Side-chain changes in a minibinder against a Zn-dependent hydrolase

The target was a Zn-dependent hydrolase of the metallo-beta-lactamase superfamily.

Target sequence: MKIRWYGHACFLFTNSEGKKILTDPFDSSVGYPLPDVEPNIVTVSHEHFDHNAVHLLKGNPILVQGEGETQINSVKIKGLNTFHDEERGKKRGTNTIYLIETDGIKILHLGDLGHILTDEYKEKIGEVNILCIPVGGTFTIDANGAVKVVELLKPNVVIPMHYKTPHLKFDLAKVEDFINKVNYPVKKFEEKEIEINKDTLPPSTEVWILSY

Starting binder, the first parent: SIERQIRELRREFAVYREEFRRLLADARKKGFRMTPREEDRLFRVYDRLNEIHKQFAALYALR

Here is the predicted structure of the unmutated complex.
Amino acid sequence: MKIRWYGHACFLFTNSEGKKILTDPFDSSVGYPLPDVEPNIVTVSHEHFDHNAVHLLKGNPILVQGEGETQINSVKIKGLNTFHDEERGKKRGTNTIYLIETDGIKILHLGDLGHILTDEYKEKIGEVNILCIPVGGTFTIDANGAVKVVELLKPNVVIPMHYKTPHLKFDLAKVEDFINKVNYPVKKFEEKEIEINKDTLPPSTEVWILSY
Amino acid sequence: SIERQIRELRREFAVYREEFRRLLADARKKGFRMTPREEDRLFRVYDRLNEIHKQFAALYALR
Repeated sequence: MKIRWYGHACFLFTNSEGKKILTDPFDSSVGYPLPDVEPNIVTVSHEHFDHNAVHLLKGNPILVQGEGETQINSVKIKGLNTFHDEERGKKRGTNTIYLIETDGIKILHLGDLGHILTDEYKEKIGEVNILCIPVGGTFTIDANGAVKVVELLKPNVVIPMHYKTPHLKFDLAKVEDFINKVNYPVKKFEEKEIEINKDTLPPSTEVWILSY
Repeated sequence: SIERQIRELRREFAVYREEFRRLLADARKKGFRMTPREEDRLFRVYDRLNEIHKQFAALYALR
């Protein structure tokens, strides 16, 4: 399986059969170059301008949006509703997290999760190999909240997202706020696309900082 | 026309996007420690951006 981060919350997962799953596509206002890809499947955690620019994508991807289970060939996707705030969605609405299973790898994409997860969520989620987690604060959990979620889920790989970079057109907390609070090994990747397989997963939690 | 409405929304989006950027830059200078009034303003601007984006999606579907 190949992983590419386009910035913010937008990842491309390409499985061994060449199926492309794109998460939370953004528009040009966010600051990153738009993804130049024709995905087979698009997931959308919620309908905000920085996560739901599906209309800008080429082709006719299958849109997965909301709570429920979907299987598209060898790709299984489970959506679980959470909230974009600590008030059960009263301020910023709902946020769907997606457990994507393909190539024997379980990827959890948290979107703009606004609260820490409970043991009830952990039971519904199950095992997580790769966790894409917001760490930028303000509109999502911050670094402290992110540490609590990682400690609950104990994934093989943690990929921070939704944080301040030179390309982002607005200010959020920097990824260093999260890195400085964790006790896990941190690995930085210069390559824009990385390859991972079930048998090459680290045996215990590592933090991977991807390039965009 | 649909194109005229898109142009009007694009112009409005740019105004609120710049205000959003300024409010977040100001918040960063304070370590993201905002007063309730500052937070209310930030989230009202954010809500307006999201509403305009929803209108974009609806108009693009009609083109």

All structures and outcomes described here were computed, and none was measured.

1. The first mutant combined R17P and R28G in the binder's first helix. R17 had rested against target S29, and R28 had formed a salt bridge with target D171. After these changes, the binder was predicted to bind far more loosely, and the parent was kept. No reliable pose emerged. Proline and glycine both destabilize helices, so damage to the fold was a plausible cause.

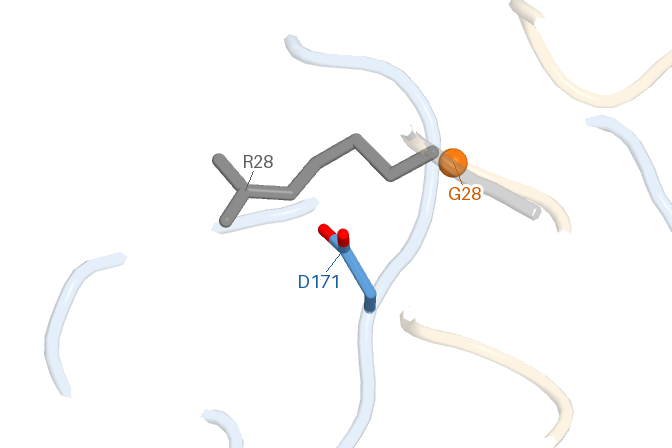
R28G beside target D171, with the old side chain gray, the new one orange and the target blue. Only one of the repeated predictions is pictured each time, with dashes for its possible hydrogen bonds; the text follows the consensus of the predictions, so the two can differ.

2. F13M and H53V altered both binder helices. F13 had touched target S29 and F49, while H53 had touched target F49 and hydrogen-bonded to the backbone of target N52. Predicted binding deteriorated sharply versus the parent. The mutant could not be placed with confidence. Losing two rings around target F49 may have been responsible, though neither change was tested alone.

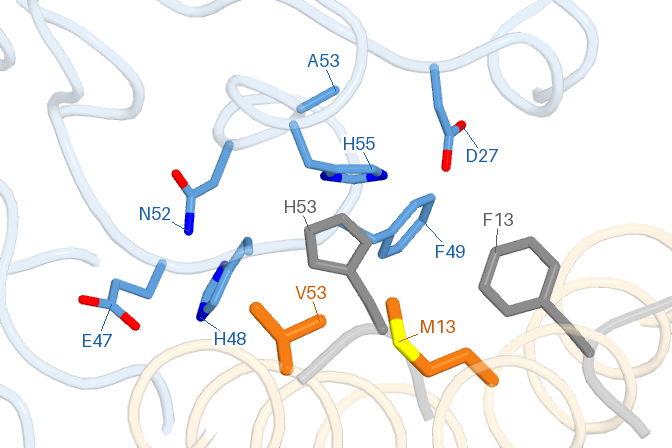
H53V and F13M, with target residues including F49 and N52.

3. R21W and H53W replaced an arginine that had grazed target K169 and the histidine beside target F49 and N52. Carrying them, the modelled complex appeared less stable than the parent's. Its geometry was uncertain, so crowding by either bulky tryptophan was only a possible explanation.

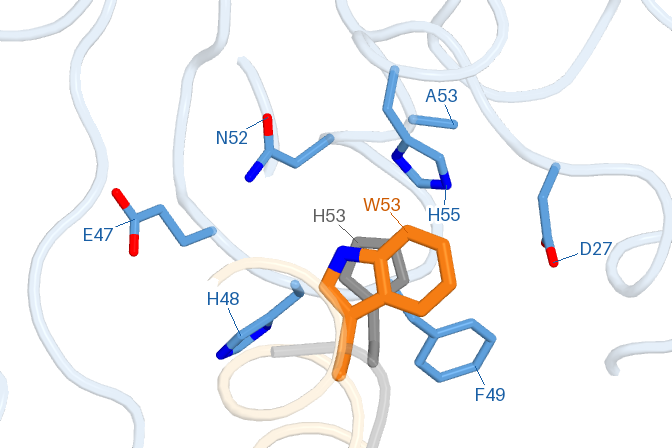
H53W near target H48, F49, N52 and H55.

4. F20M was paired with N50L. Binder F20 had lain against target F139 and F170, and binder N50 had met target H48 and hydrogen-bonded to the backbone of target F49. After these changes, the binder was expected to bind far more loosely than the parent. No dependable pose was found. Flexible methionine may have replaced the ring poorly, and leucine's side chain could not hydrogen-bond, but the effects were not separated.

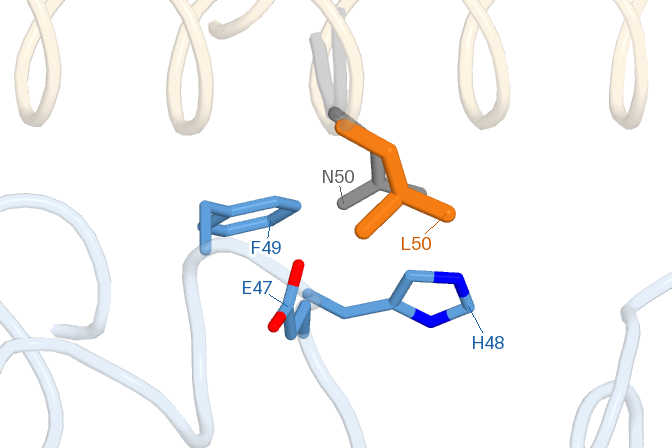
N50L laid onto the parent's pose, with target E47, H48 and F49.

5. A57R lengthened a residue in the binder's second helix that had made no steady target contact. Predicted binding improved, and this mutant became the parent. R57 formed a salt bridge with target E47 and lay against target N52 and H55. Its long, positive side chain apparently reached a polar patch that alanine could not.

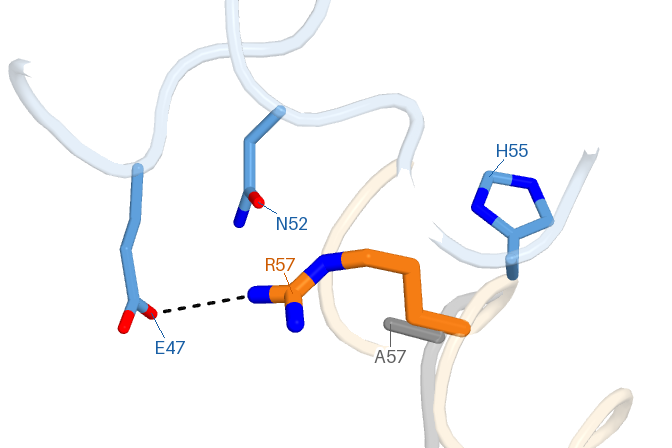
A57R with target E47, N52 and H55.

6. F20D and F32W changed two binder phenylalanines. F20 had contacted target F139 and F170, and F32, in the loop between the helices, had contacted target D171 and L172. With both changes, the modelled complex appeared far less stable than the parent's. No trustworthy arrangement resulted. Burying a charge against aromatic rings was probably costly, although the larger loop residue may also have contributed.

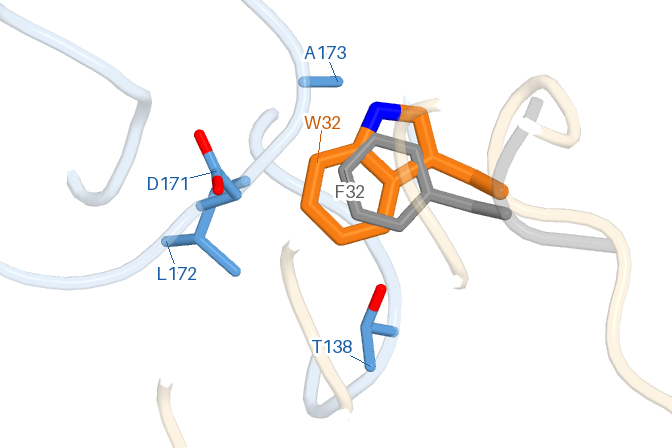
F32W laid onto the parent's pose, with target T138, D171, L172 and A173.

7. Y46D replaced a second-helix tyrosine that had hydrogen-bonded to target H48 and nestled among target H48, F49 and F139. After this single change, the binder was predicted to bind far more loosely than the parent. It had no well-defined pose. Short, charged aspartate presumably could neither span these target loops nor suit their aromatic surfaces.

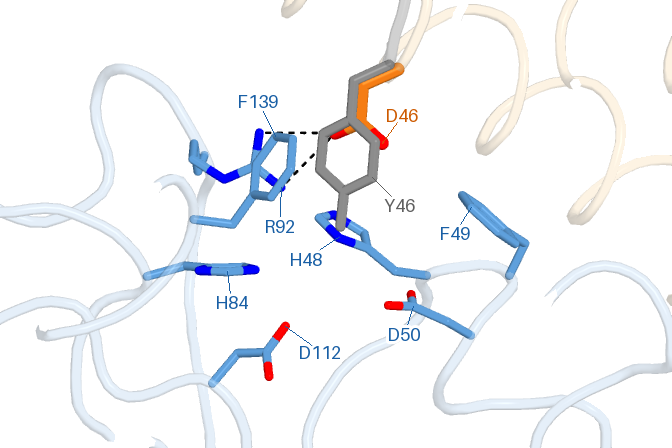
Y46D among target residues including H48, F49, H84 and F139.

8. F32I changed only the binder loop residue that had leaned on target D171 and L172. Computed binding fell steeply versus the parent, and no reliable pose remained. Because isoleucine is also hydrophobic, the site seemed to need the reach or flat shape of phenylalanine, whether for contact or to support the loop.

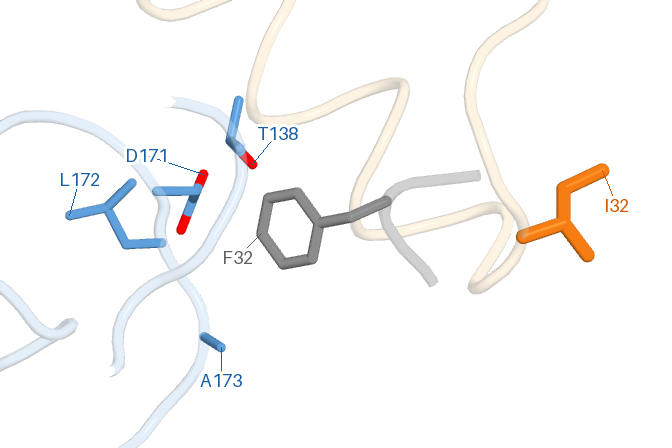
F32I laid onto the parent's pose, with target T138, D171, L172 and A173.

9. R17F and R28S replaced the first-helix arginines that had touched target S29 and formed the salt bridge with target D171, respectively. Carrying them, the modelled complex appeared far more stable, and this mutant became the parent. F17 retained target S29 and also reached target F49, K169 and F170. S28 still touched D171 without the salt bridge, and binder R21 now lay against target K169 and hydrogen-bonded to its backbone. The new ring plausibly joined two aromatic patches, but its contribution was not isolated from that of S28.

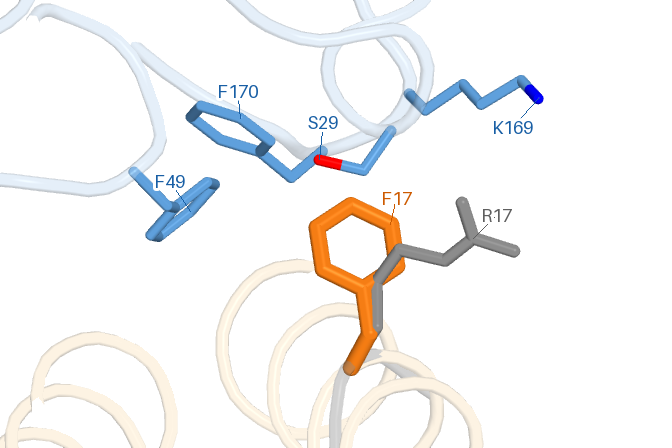
R17F with target S29, F49, K169 and F170.

10. L24K changed a first-helix leucine that had rested on target F139 and F170. Afterward, the binder was expected to bind more loosely than the parent. K24 kept F170, met target T138 and D171, and hydrogen-bonded to T138 and the D171 backbone, but left F139. Elsewhere, binder F32 reached target A173, and binder Y46 hydrogen-bonded to target D50. These gains may not have repaid the cost of partly burying a charge.

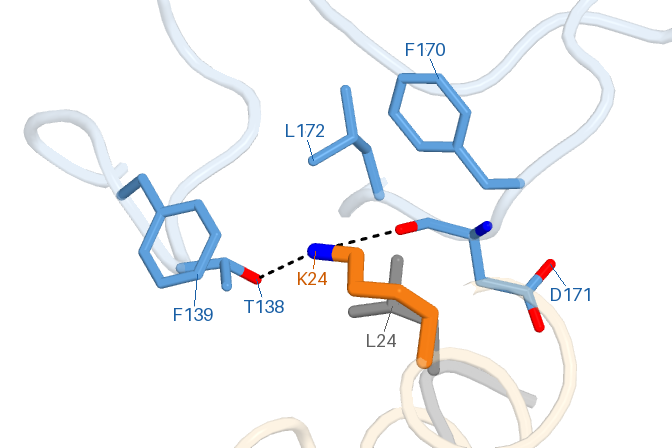
L24K with target T138, F139, F170 and D171.

11. E39Q neutralized a second-helix residue that had only brushed target K91. Predicted binding held steady, and the parent was retained. Q39 made no lasting target contact, suggesting that the original pairing of opposite charges had contributed little.

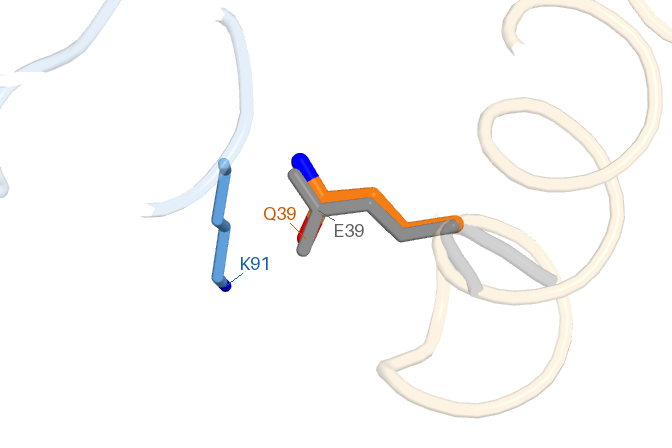
E39Q with target K91.

12. F13G was combined with F43L. Binder F13 had touched target S29 and F49, and F43, in the second helix, had covered target R92, T138 and F139. With these changes, the modelled complex appeared less stable than the parent's. G13 made no steady contact, and L43 touched only target K91. Reduced packing at either site, or a helix loosened by glycine, could have explained the decline.

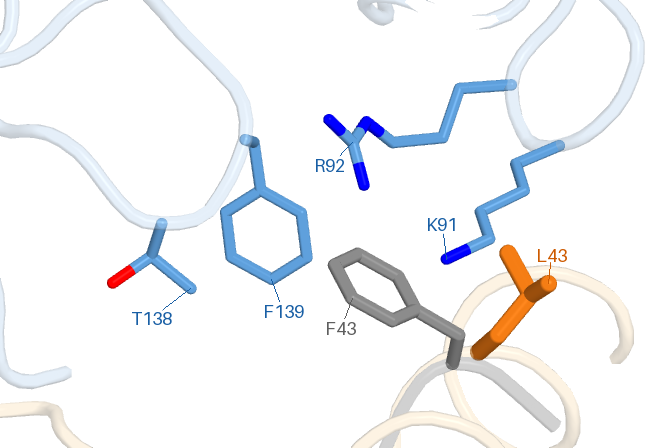
F43L with target K91, R92, T138 and F139.

13. R21Q and H53L changed binder residues that had hydrogen-bonded to the target backbone at K169 and N52, respectively. After both changes, the binder was predicted to bind more loosely than the parent. Q21 kept its hydrogen bond but no longer packed against K169, whereas L53 stayed against target F49 but lost its bond. Binder Y60 also left target H55. These losses apparently outweighed new contacts from binder L24 to target D171 and from binder R57 to the N52 backbone.

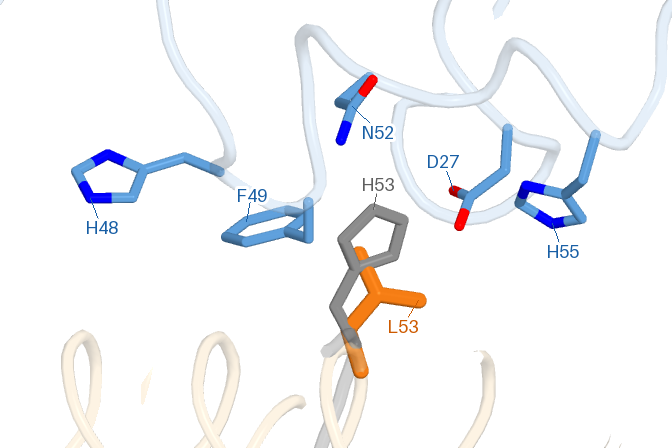
H53L with target H48, F49, N52 and H55.

14. F13D and L42F altered the binder ring beside target S29 and F49 and a second-helix leucine against target F139. Predicted binding deteriorated greatly versus the parent. D13 made no steady contact, and although F42 touched F139, binder F43 no longer did. Binder R21 and H53 lost their hydrogen bonds to the target backbone, while binder E39 gained a salt bridge with target K91 and H53 bonded to target D27. Lost packing at position 13 and crowding around F139 were both possible causes.

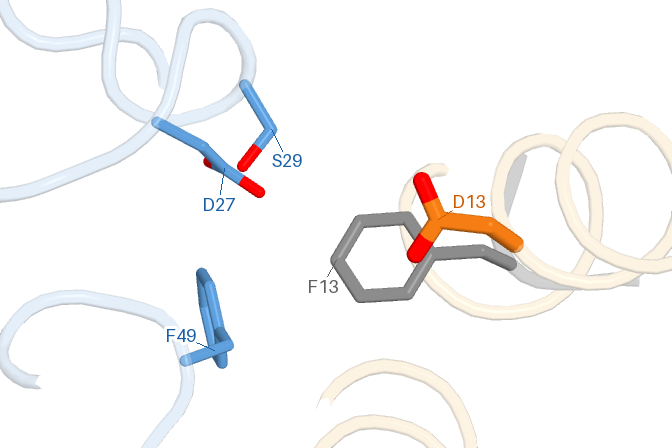
F13D with target D27, S29 and F49.

15. N50R replaced the binder asparagine that had touched target H48 and hydrogen-bonded to the backbone of target F49. Carrying it, the modelled complex appeared about as stable as before, and the parent was kept. R50 lacked that bond but lay along target E47 and H48. Binder H53 gained contact with H48 and binder K54 with E47, while binder Y46 lost F49. The new packing may have balanced the losses.

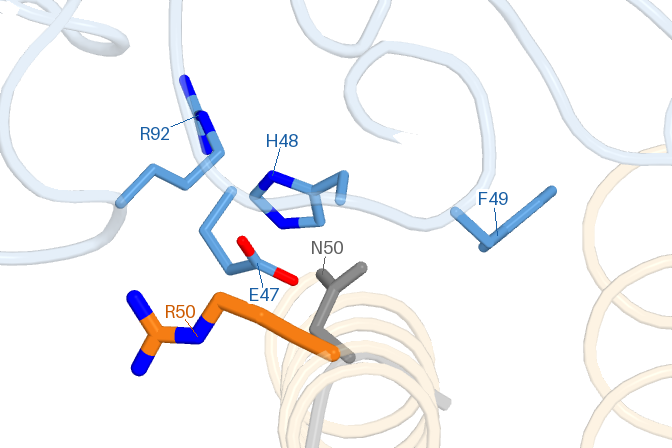
N50R with target E47, H48, F49 and R92.

16. H53F exchanged the binder histidine that had touched target F49 and bonded to the backbone of target N52. Afterward, the binder was expected to bind much as before, and the change was not carried forward. F53 contacted target H48, F49, N52, A53 and H55. Broader packing by a ring of similar size probably made up for the missing hydrogen bond.

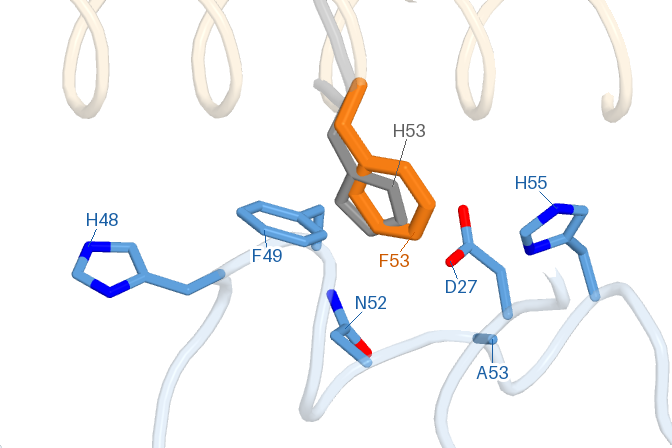
H53F with target H48, F49, N52, A53 and H55.

17. L24F came with Y60Q. Binder L24 had contacted target F139 and F170, and Y60, near the end of the second helix, had contacted target H55. Computed binding dropped far below the parent's. F24 added target T138, D171 and L172, whereas Q60 made no steady contact. Binder Y46 gained a hydrogen bond to target D50, and binder H53 shifted its bond from the backbone of target N52 to the side chain. The contacts did not readily explain so large a drop, which might have reflected strain around F24 or the missing tyrosine.

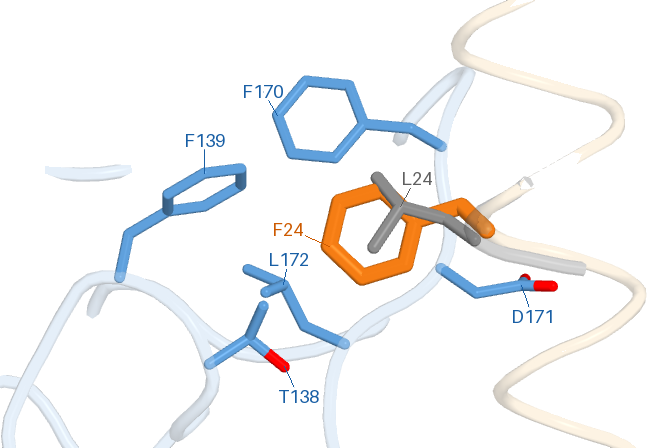
L24F with target T138, F139, F170, D171 and L172.

18. L24A and F56I changed the binder leucine against target F139 and F170 and a second-helix residue with no steady target contact. With both, the modelled complex appeared about as stable as before, and the parent stayed. A24 only grazed target D171, I56 only grazed target H55, and binder F32 gained target A173. The leucine's packing thus seemed dispensable, at least in this combination.

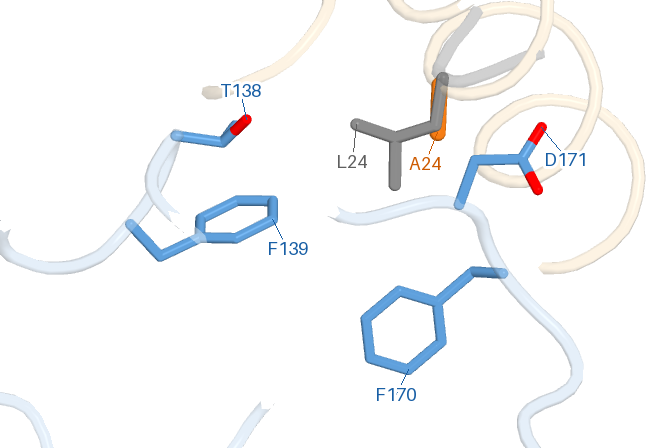
L24A with target T138, F139, F170 and D171.

The best design was mutant 9, which carried R17F, R28S and A57R. Its interface was modelled with confidence, and it was predicted to bind far better than the starting binder.

Final sequence: SIERQIRELRREFAVYFEEFRRLLADASKKGFRMTPREEDRLFRVYDRLNEIHKQFRALYALR

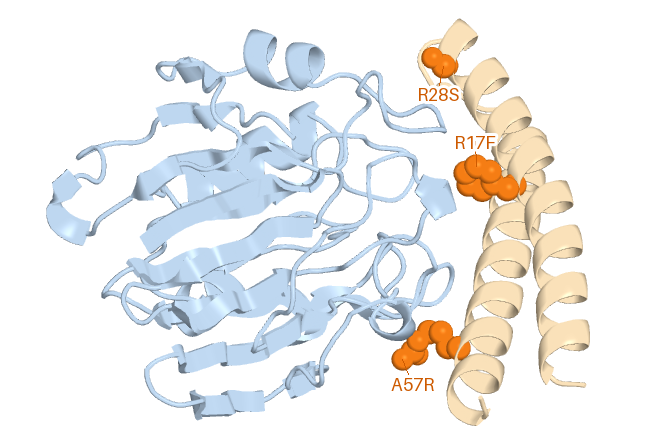
The whole final complex, with the target pale blue, the binder pale orange and the side chains that differ from the start as orange spheres.

The predictions favored a binder that covered target F49, F139 and F170 with aromatic side chains. Single changes gave the clearest support to binder Y46, which in the final design also hydrogen-bonded to target H48 and H84, and to binder F32 against target D171 and L172. Phenylalanines at binder positions 13, 17, 20 and 43 were favored too, though only on evidence from paired changes. Around this core, the preferred design set R57 against target E47, R21 along target K169 and Y60 against target H55, and it did without a salt bridge from position 28.

The predictions tolerated histidine or phenylalanine at binder position 53, asparagine or arginine at 50, glutamate or glutamine at 39, and leucine or, alongside F56I, alanine at 24. They disfavored lysine at 24, isoleucine at 32, aspartate in place of the interface rings, and mutants that put proline or glycine into the first helix. Extra contacts alone did not ensure better predicted binding, so the favored pattern was an intact aromatic core with long, charged side chains at its rim.